User: What chemical problem does this site pose?

Advisor: On this VOC family protein from a Clostridiales bacterium, an antibody Fv must accommodate acidic and basic side chains, nonpolar patches and exposed loop backbone close together. All structures and binding outcomes here are computational predictions, not experimental measurements.

User: These are the sequences, each chain numbered sequentially.

Target: MLKGLHHIAILASDRAETLAFYEALGFVVTENHVRAERKDEIIFMEQAGVVLELFISAGNPPRVSFPEAYGLRHVAFRVEDASAAREVLIRKGYAPQELRHDTFTGDAMFFVMDPDGLPIEIHE

Starting Fv: VH: EVKLVESGGGLVKPGGSLKLSCAASGFTISDYWMSWIRQTPEKRLEWVATIDQNGYYTYYPDSVKGRFTISKDNARNTLYLQMSSLRSGDTALYYCTRSKLVHHGMDVWGQGTTVTVSS VL: DVLMTQTPLSLPVSLGDQASISCRSSQSVDDDIYVVFVEWYLQKPGQSPKLLIYKIVRRASGVPDRFSGSGSGTDFTLKISRVEAEDLGVYYCFQTGGGGNTFGSGTKLEIK

Modelled complex:
């Protein structure tokens, strides 16, 4: 039935900060559509077969991060070297969390928050 | 010049009500999130209320929920705080603030208006 | 609500010293993910607070680069690389995203 992941849609508040963050992860803008009547913009970004559909809208409530709510908890991306990726994000002026090891596999991983607090996991 | 000016503070007995106003100039409040922050006599800062650009979403801590109502009149470029069932713990200097978006910080503050709750 | 424990309460310095102020959130360390954004404010005597740092590490417009924010998880720090006289006052941390919006108790930066 399902053939694979088509895209992930992410609601975001600030255009410049959001693009800079996902560009720092290696995504590139491929398409955008301004929707003047809805007062938002849809931006597509792509990397390594992953497609993000970003909805840029300033008037939405913040996500509920504590206590945790049901729904999508975080998004995880694969990397070859988590420690190196973490160092890159620090140099670019982000605040990734400490490097950890997956309790089931032992692989290195860490979290970094997108500009609206969506947890992004970087995992070997 | 971007500026926020609070007014409407005063002396009130416990259980009483007040309505605070915050006049904005140099910017359009419909483009910003707006908040009320209070500073107690002990100099502690406490978040009191937040409202989004359009006035659709309002947020309060449990300590004031049900007693305080934040609102905005975008046509008059003015923010309000309706306070009721006032307690002595509500005695503070009340600041009006703006933020570009959530998590962007409160980049403009007024000088505050004093509310004193005393019998 | 998430509590912000700020240390020290008072920080005496000489001009030109490095200063470091800490905030710790009460969010549980057993959580896999900490979603706490931290802002830093300076209140000079007789003035309203002024934004220094937002989103843990971002300097607000017009804030000198001697101010830097850092931290992750539950532990956050404001550093001043070389204290100047205009830096004196009370510093407050502020959390958003971790449950409510809460200030630390303040740190008074003052001359020895």
């Amino acid at each position: 039935m399902l053939k694979g992941l088509h895209h992930i849609a992410i609601l975001a508040s600030d255009r410049a900060e959001t693009l800079a963050f996902y560009e720092a992860l290696g995504f590139v803008v491929t398409e955008n559509h301004v929707r003047a009547e809805r007062k938002d913009e849809i931006i597509f970004m792509e990397q390594a077969g992953v497609v993000l559909e970003l909805f840029i809208s300033a008037g939405n409530p913040p996500r509920v991060s504590f206590p945790e709510a049901y729904g999508l908890r975080h998004v995880a991306f694969r990397v070859e070297d988590a420690s190196a990726a973490r160092e890159v994000l620090i140099r670019k002026g982000y605040a990734p969390q400490e490097l950890r090891h997956d309790t089931f596999t032992g692989d290195a991983m860490f979290f970094v928050m997108d500009p609206d607090g969506l947890p992004i996991e970087i995992h070997e | 010049e971007v500026k926020l000016v609070e007014s409407g503070g005063g002396l009130v007995k416990p259980g009483g009500s007040l309505k605070l106003s915050c006049a904005a100039s140099g910017f359009t409040i419909s483009d910003y999130w707006m908040s009320w922050i209070r500073q107690t006599p002990e100099k502690r800062l406490e978040w009191v209320a937040t409202i989004d650009q359009n006035g659709y979403y309002t947020y309060y801590p449990d300590s004031v929920k049900g007693r305080f109502t934040i609102s905005k009149d975008n046509a008059r470029n003015t923010l309000y705080l309706q306070m009721s069932s006032l307690r002595s713990g509500d005695t503070a200097l009340y600041y009006c603030t703006r933020s570009k978006l959530v998590h962007h910080g409160m980049d403009v503050w007024g000088q505050g208006t004093t509310v004193t709750v005393s019998s | 609500d998430v509590l912000m424990t700020q240390t020290p309460l008072s920080l005496p310095v000489s001009l030109g010293d490095q200063a470091s102020i800490s905030c710790r959130s009460s969010q549980s360390v057993d959580d896999d993910i900490y979603v706490v954004f931290v802002e830093w404010y300076l209140q000079k005597p007789g003035q309203s607070p002024k934004l220094l740092i937002y989103k843990i590490v971002r300097r607000a417009s017009g804030v000198p680069d001697r101010f830097s924010g850092s931290g992750s998880g539950t532990d956050f720090t404001l550093k001043i690389s070389r204290v100047e006289a205009e830096d004196l006052g009370v510093y407050y941390c502020f959390q958003t995203g971790g449950g409510g919006n809460t200030f630390g108790s303040g740190t008074k930066l003052e001359i020895k």

What comes of heavy-chain L to E at position 101 with light-chain D to P at position 31?

Advisor: The calculation disfavors the pair against the start, our running best. L101 lies against target S13, D14 and A58; glutamate keeps only S13, perhaps repelled by D14. P31 gains a backbone hydrogen bond to target Q97, but neighboring light-chain D32 loses its own to target R100.

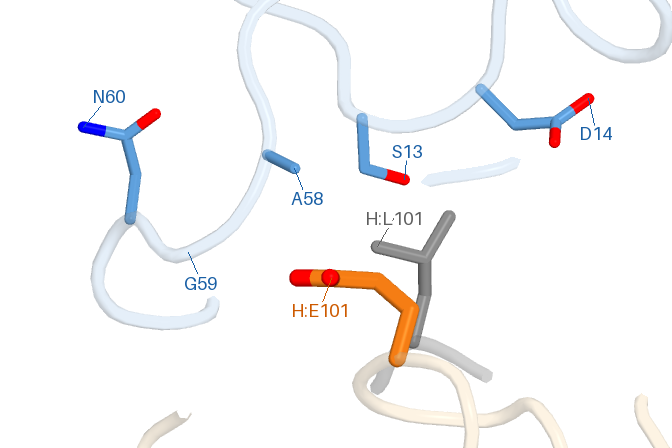
Heavy-chain L to E at position 101 near target S13, D14 and A58, with the old side chain gray, the new orange and target residues blue. Each close-up shows one of several predicted models, with close polar atoms joined by dashes; the description keeps to bonds found in a majority of the models.

User: What about heavy-chain D to Y at position 52 with light-chain I to D at position 33?

Advisor: Predicted binding is reduced. Y52 reaches target P61 and P62, and D33 forms a salt bridge with target R73. However, isoleucine's nonpolar contacts with target F111, M113 and P119 disappear, and the new carboxylate sits near target E68, which may outweigh the gains.

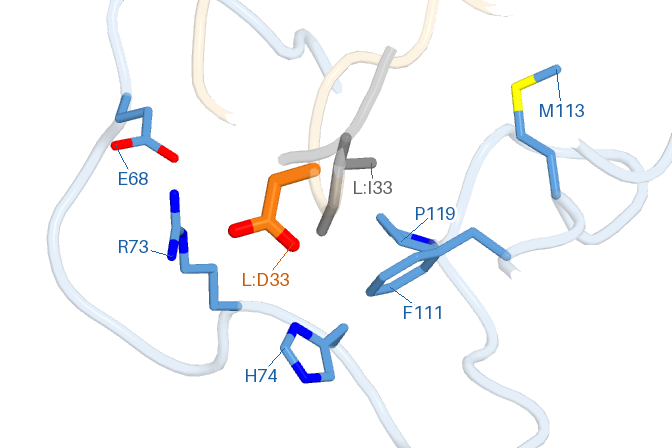
Light-chain I to D at position 33, with target E68, R73, F111 and P119.

User: And light-chain R to P at position 58 with G to T at position 99?

Advisor: This is a poorer predicted binder. T99 hydrogen-bonds to the backbone of target F66, which glycine only grazes, but proline gives up R58's salt bridge with target E17, plausibly the greater loss.

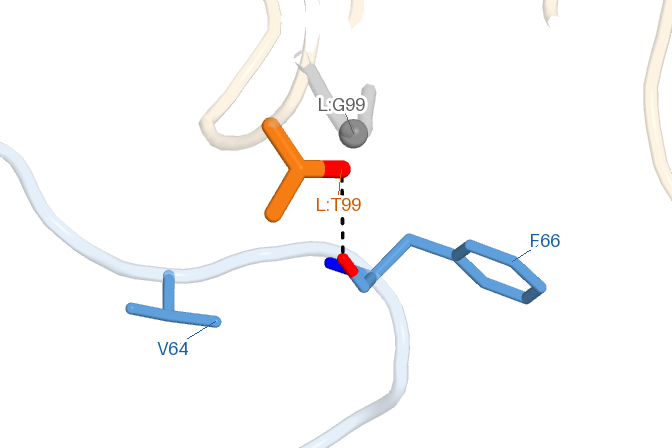
Light-chain G to T at position 99, with target V64 and F66.

User: How about heavy-chain V to L at position 102 with light-chain Y to P at position 34?

Advisor: The calculation strongly disfavors them and finds no reliable binding arrangement. In the running best, V102 touches target P62, and Y34's backbone hydrogen-bonds to target Q97. Proline might distort the loop, or leucine might crowd P62; the trial cannot tell which.

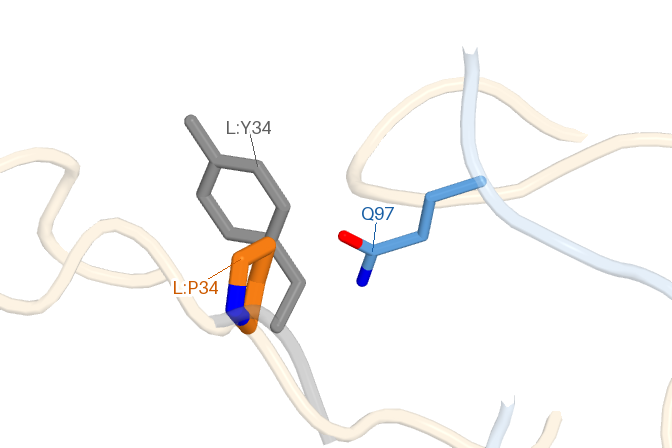
Light-chain Y to P at position 34, with target Q97.

User: What of heavy-chain L to H at position 101 with H to Y at position 104?

Advisor: Predicted binding improves, making this the running best. H101 stays against target S13 and adds a hydrogen bond to target A58's backbone, something leucine's side chain cannot offer. Y104 still contacts target E17, though without histidine's hydrogen bond. Light-chain K55 loses its E17 salt bridge, while light-chain R58 bonds to target G93's backbone. Neither mutation can be credited alone.

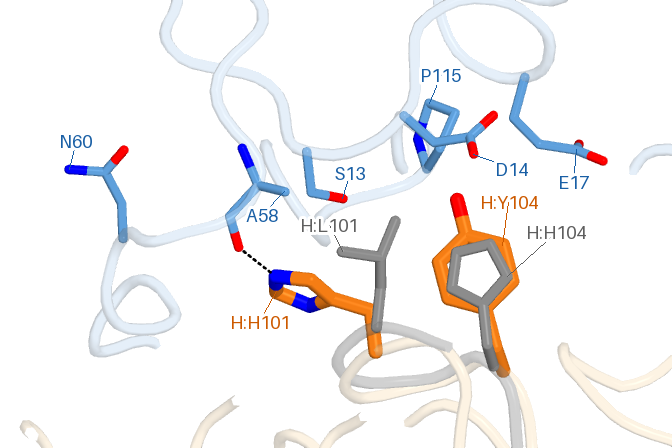
Heavy-chain L to H at position 101 and H to Y at position 104, with target S13, D14, E17 and A58.

User: Now heavy-chain K to N at position 100 with light-chain V to Y at position 57?

Advisor: Predicted binding falls sharply, and no dependable complex emerges. Neutral asparagine cannot reproduce K100's salt bridge with target D14, and tyrosine may be too bulky where V57 meets target Y94 and A95.

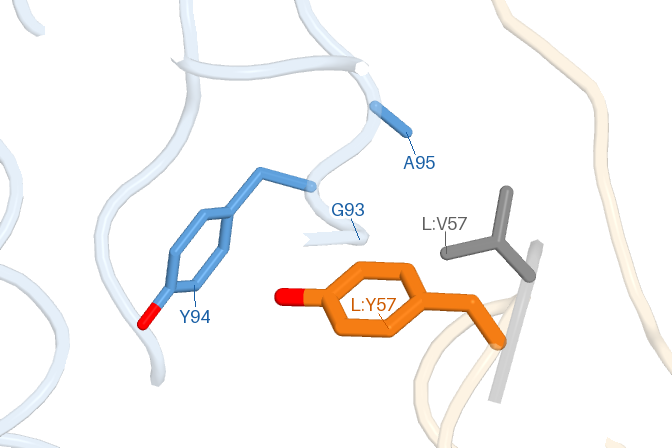
Light-chain V to Y at position 57, with target G93, Y94 and A95.

User: And heavy-chain Y to K at position 57 with light-chain D to N at position 32?

Advisor: That makes a much poorer predicted binder. Lysine hardly reaches target P61, where the tyrosine rests. N32 avoids aspartate's like-charge approach to target E68, but the R73 salt bridge becomes a hydrogen bond and the backbone bond to target R100 goes. Both losses may contribute.

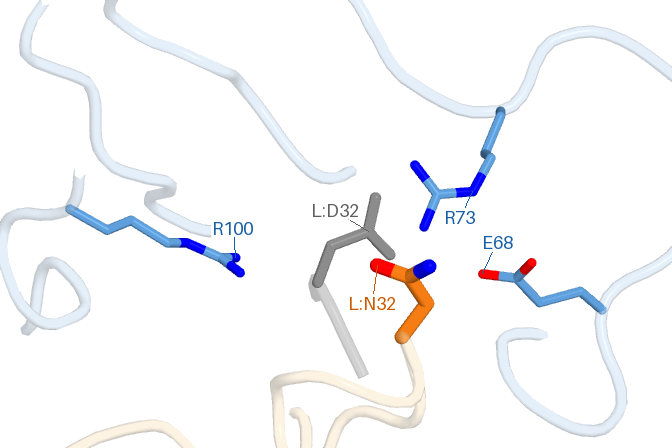
Light-chain D to N at position 32, with target E68, R73 and R100.

User: What happens with light-chain Y to T at position 34 and G to D at position 98?

Advisor: The pair is disfavored by the calculation. D98 makes new hydrogen bonds with target S65 and the F66 backbone, while T34 abandons tyrosine's contacts with target Q97. Light-chain D31 also ends up near target E68, so repulsion may offset the added bonds.

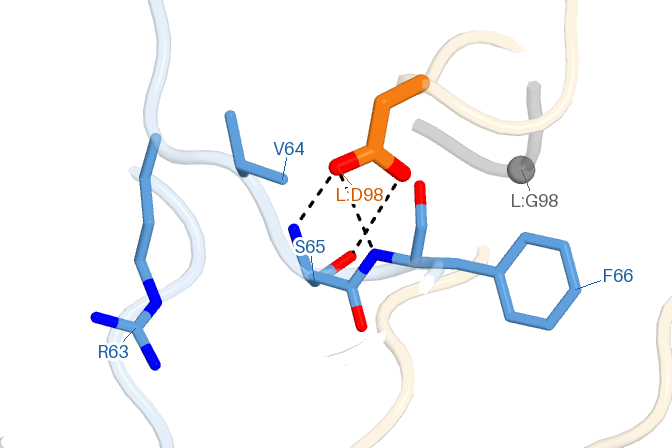
Light-chain G to D at position 98 near target S65 and F66, with the old binder laid onto the new pose.

User: How do heavy-chain Y to F at position 104 and light-chain Y to R at position 34 fare?

Advisor: Predicted binding is essentially unchanged, so neither is kept. F104 retains contact with target E17 and adds D14, suggesting the hydroxyl is dispensable. R34 trades target Q97 for F66, while light-chain D32 gains a salt bridge with target R100. Opposing effects could be cancelling.

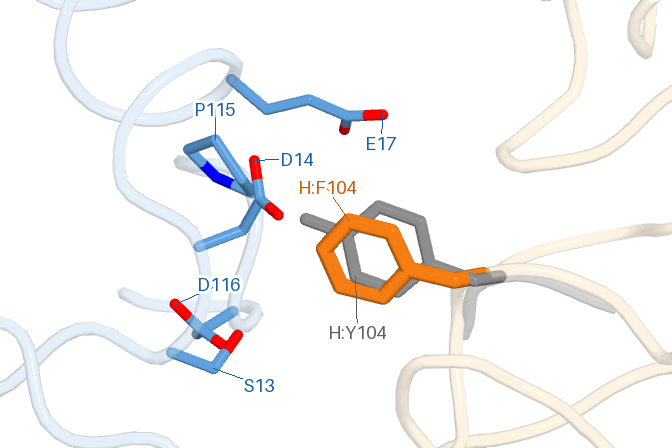
Heavy-chain Y to F at position 104, with target D14 and E17.

User: And heavy-chain Y to G at position 57 with light-chain I to P at position 33?

Advisor: These reduce predicted binding. Glycine leaves no side chain to cover target P61. P33 keeps target R73, F111 and P119 but loses H74, and light-chain D32's backbone bond to target R100 disappears. The missing ring is one plausible cost.

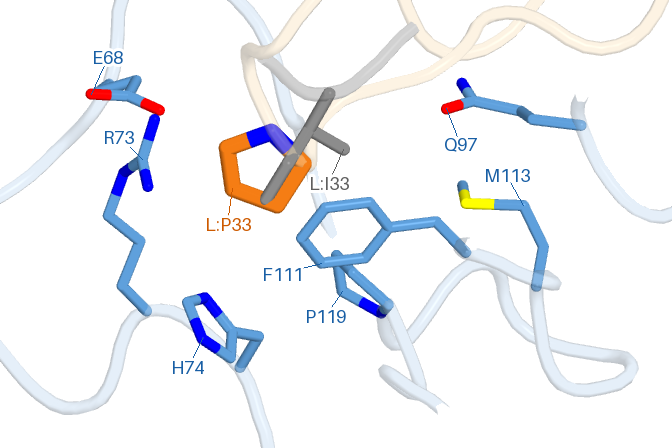
Light-chain I to P at position 33, with target R73, H74, F111 and P119.

User: What about heavy-chain D to N at position 52 with light-chain I to L at position 33?

Advisor: The calculation favors this pair, which becomes the running best. D52 only brushes target G59, whereas asparagine, able to donate hydrogen bonds, engages its backbone. Heavy-chain Q53 switches its bond from target A58 to G59, and heavy-chain H101 loses its A58 bond. L33 drops target H74 but keeps R73, F111 and P119. The amide may explain the gain, though it is not tested alone.

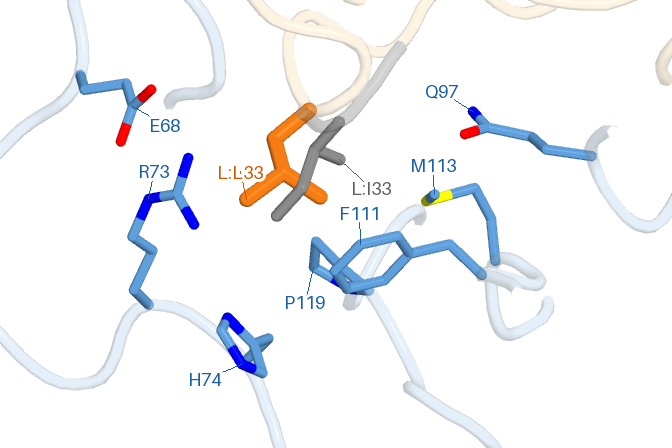
Light-chain I to L at position 33, with target R73, H74, F111 and P119.

User: And heavy-chain Q to P at position 53 with light-chain Y to R at position 34?

Advisor: This is a better predicted binder, and both mutations join the running best. Proline rests against target G59, replacing glutamine's hydrogen bond, and may stiffen the loop. Y34 has no persistent contact by now, whereas arginine lies against target F66. Light-chain V35 and Y54 gain hydrogen bonds to target S65 and E17, respectively. The same arginine appears in the earlier neutral trial, so proline or the changed surroundings may matter.

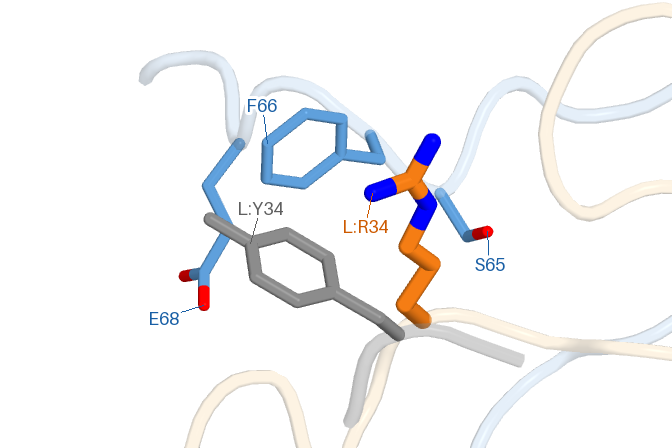
Light-chain Y to R at position 34, with target S65, F66 and E68.

User: How about heavy-chain Y to H at position 57 with light-chain D to S at position 31?

Advisor: Predicted binding drops. Histidine still touches target P61, and serine exchanges contact with target F66 for a hydrogen bond to E68. The contacts do not clearly explain the decline.

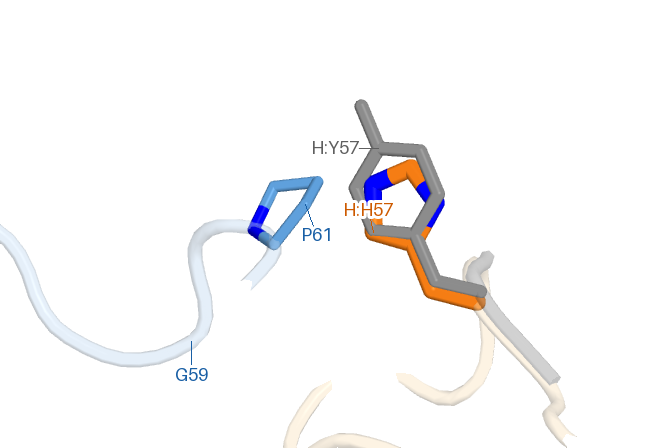
Heavy-chain Y to H at position 57, with target G59 and P61.

User: What of heavy-chain V to N at position 102 with light-chain R to E at position 34?

Advisor: The calculation disfavors them. N102 still meets target P62 and E34 still meets target F66, but light-chain V35 loses its bond to target S65. An amide probably suits the proline less than valine does, and glutamate adds charge to an already acidic binder loop.

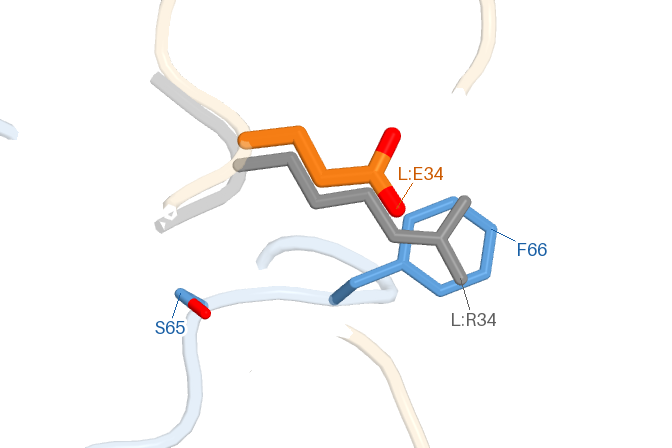
Light-chain R to E at position 34, with target S65 and F66.

User: And heavy-chain W to F at position 33 with light-chain F to I at position 37?

Advisor: Predicted binding is greatly reduced. W33 spans target G59 and N60, but phenylalanine covers only G59. I37 scarcely reaches target G117, which F37 lies against, and light-chain V35 loses that contact too. Large rings seem useful against these glycine-bearing surfaces.

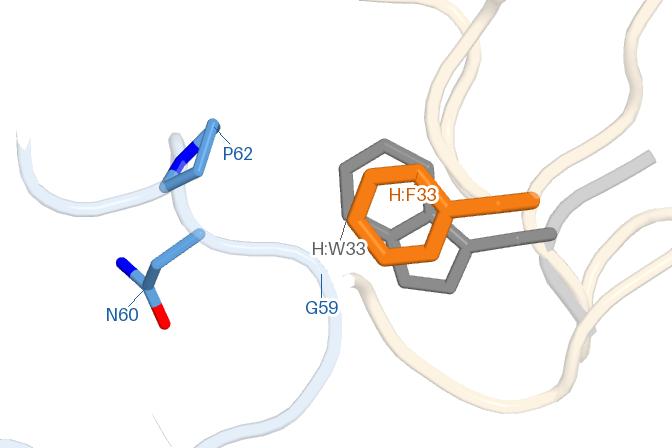
Heavy-chain W to F at position 33, with target G59, N60 and P62.

User: What about heavy-chain Y to H at position 104 with light-chain Y to R at position 54?

Advisor: The result is a poorer predicted binder. Framework residue R54 forms a salt bridge with target E17, replacing tyrosine's hydrogen bond, but H104 keeps only target D14. Neither position now lays a ring against E17, and light-chain D32 loses its bridge to target R73, which may outweigh the new charge pair.

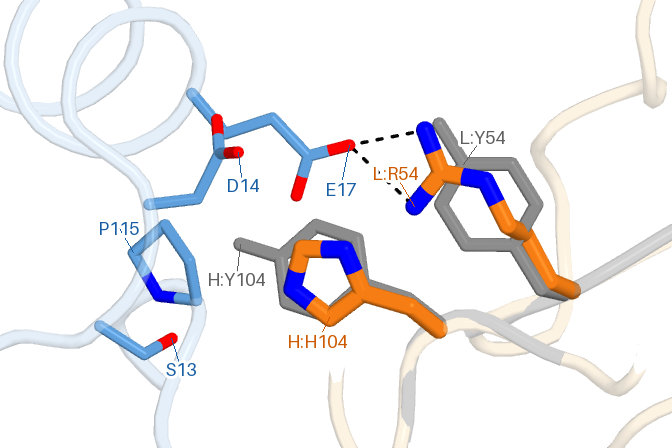
Heavy-chain Y to H at position 104 and light-chain Y to R at position 54, with target D14 and E17.

User: Which design is best overall?

Advisor: The one carrying heavy-chain N52, P53, H101 and Y104 with light-chain L33 and R34. It is a far better predicted binder than the start, with a confidently modelled interface.

Final Fv: VH: EVKLVESGGGLVKPGGSLKLSCAASGFTISDYWMSWIRQTPEKRLEWVATINPNGYYTYYPDSVKGRFTISKDNARNTLYLQMSSLRSGDTALYYCTRSKHVHYGMDVWGQGTTVTVSS VL: DVLMTQTPLSLPVSLGDQASISCRSSQSVDDDLRVVFVEWYLQKPGQSPKLLIYKIVRRASGVPDRFSGSGSGTDFTLKISRVEAEDLGVYYCFQTGGGGNTFGSGTKLEIK

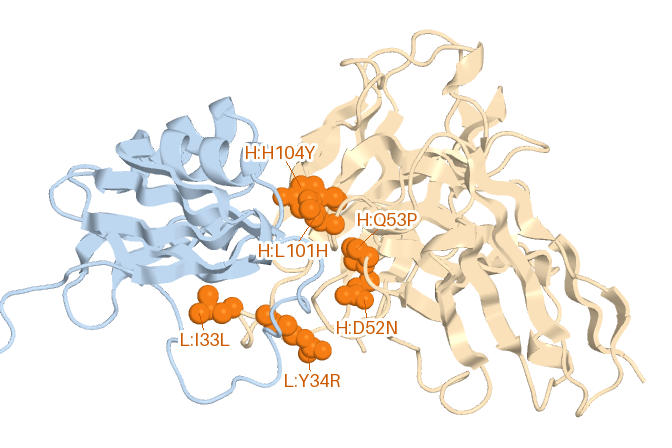
The final complex, with the target pale blue, the binder pale orange and side chains differing from the start as orange spheres.

User: What does this target want from a binder?

Advisor: Mutations come in pairs, so individual roles are inferred. The predictions favor complementary charges: heavy-chain K100 at target D14, light-chain K55 at target E17, and light-chain D32 at target R73 and R100. Around D14 and E17 they also favor uncharged rings, namely heavy-chain H101 and Y104 and light-chain Y54.

Along target G59 to P62, they favor a hydrogen-bond donor at heavy-chain 52, aromatics at 33, 57 and 59, and compact nonpolar residues at 53 and 102. In the light chain, they favor nonpolar L33 against target F111 and P119, V35 and F37 over target G117, and R34 beside target F66.

They disfavor shrinking those aromatics, neutralizing heavy-chain K100 or light-chain D32, and placing acids at heavy-chain 101 or light-chain 33 and 34. A new hydrogen bond or salt bridge is no guarantee of better predicted binding when existing contacts are given up for it.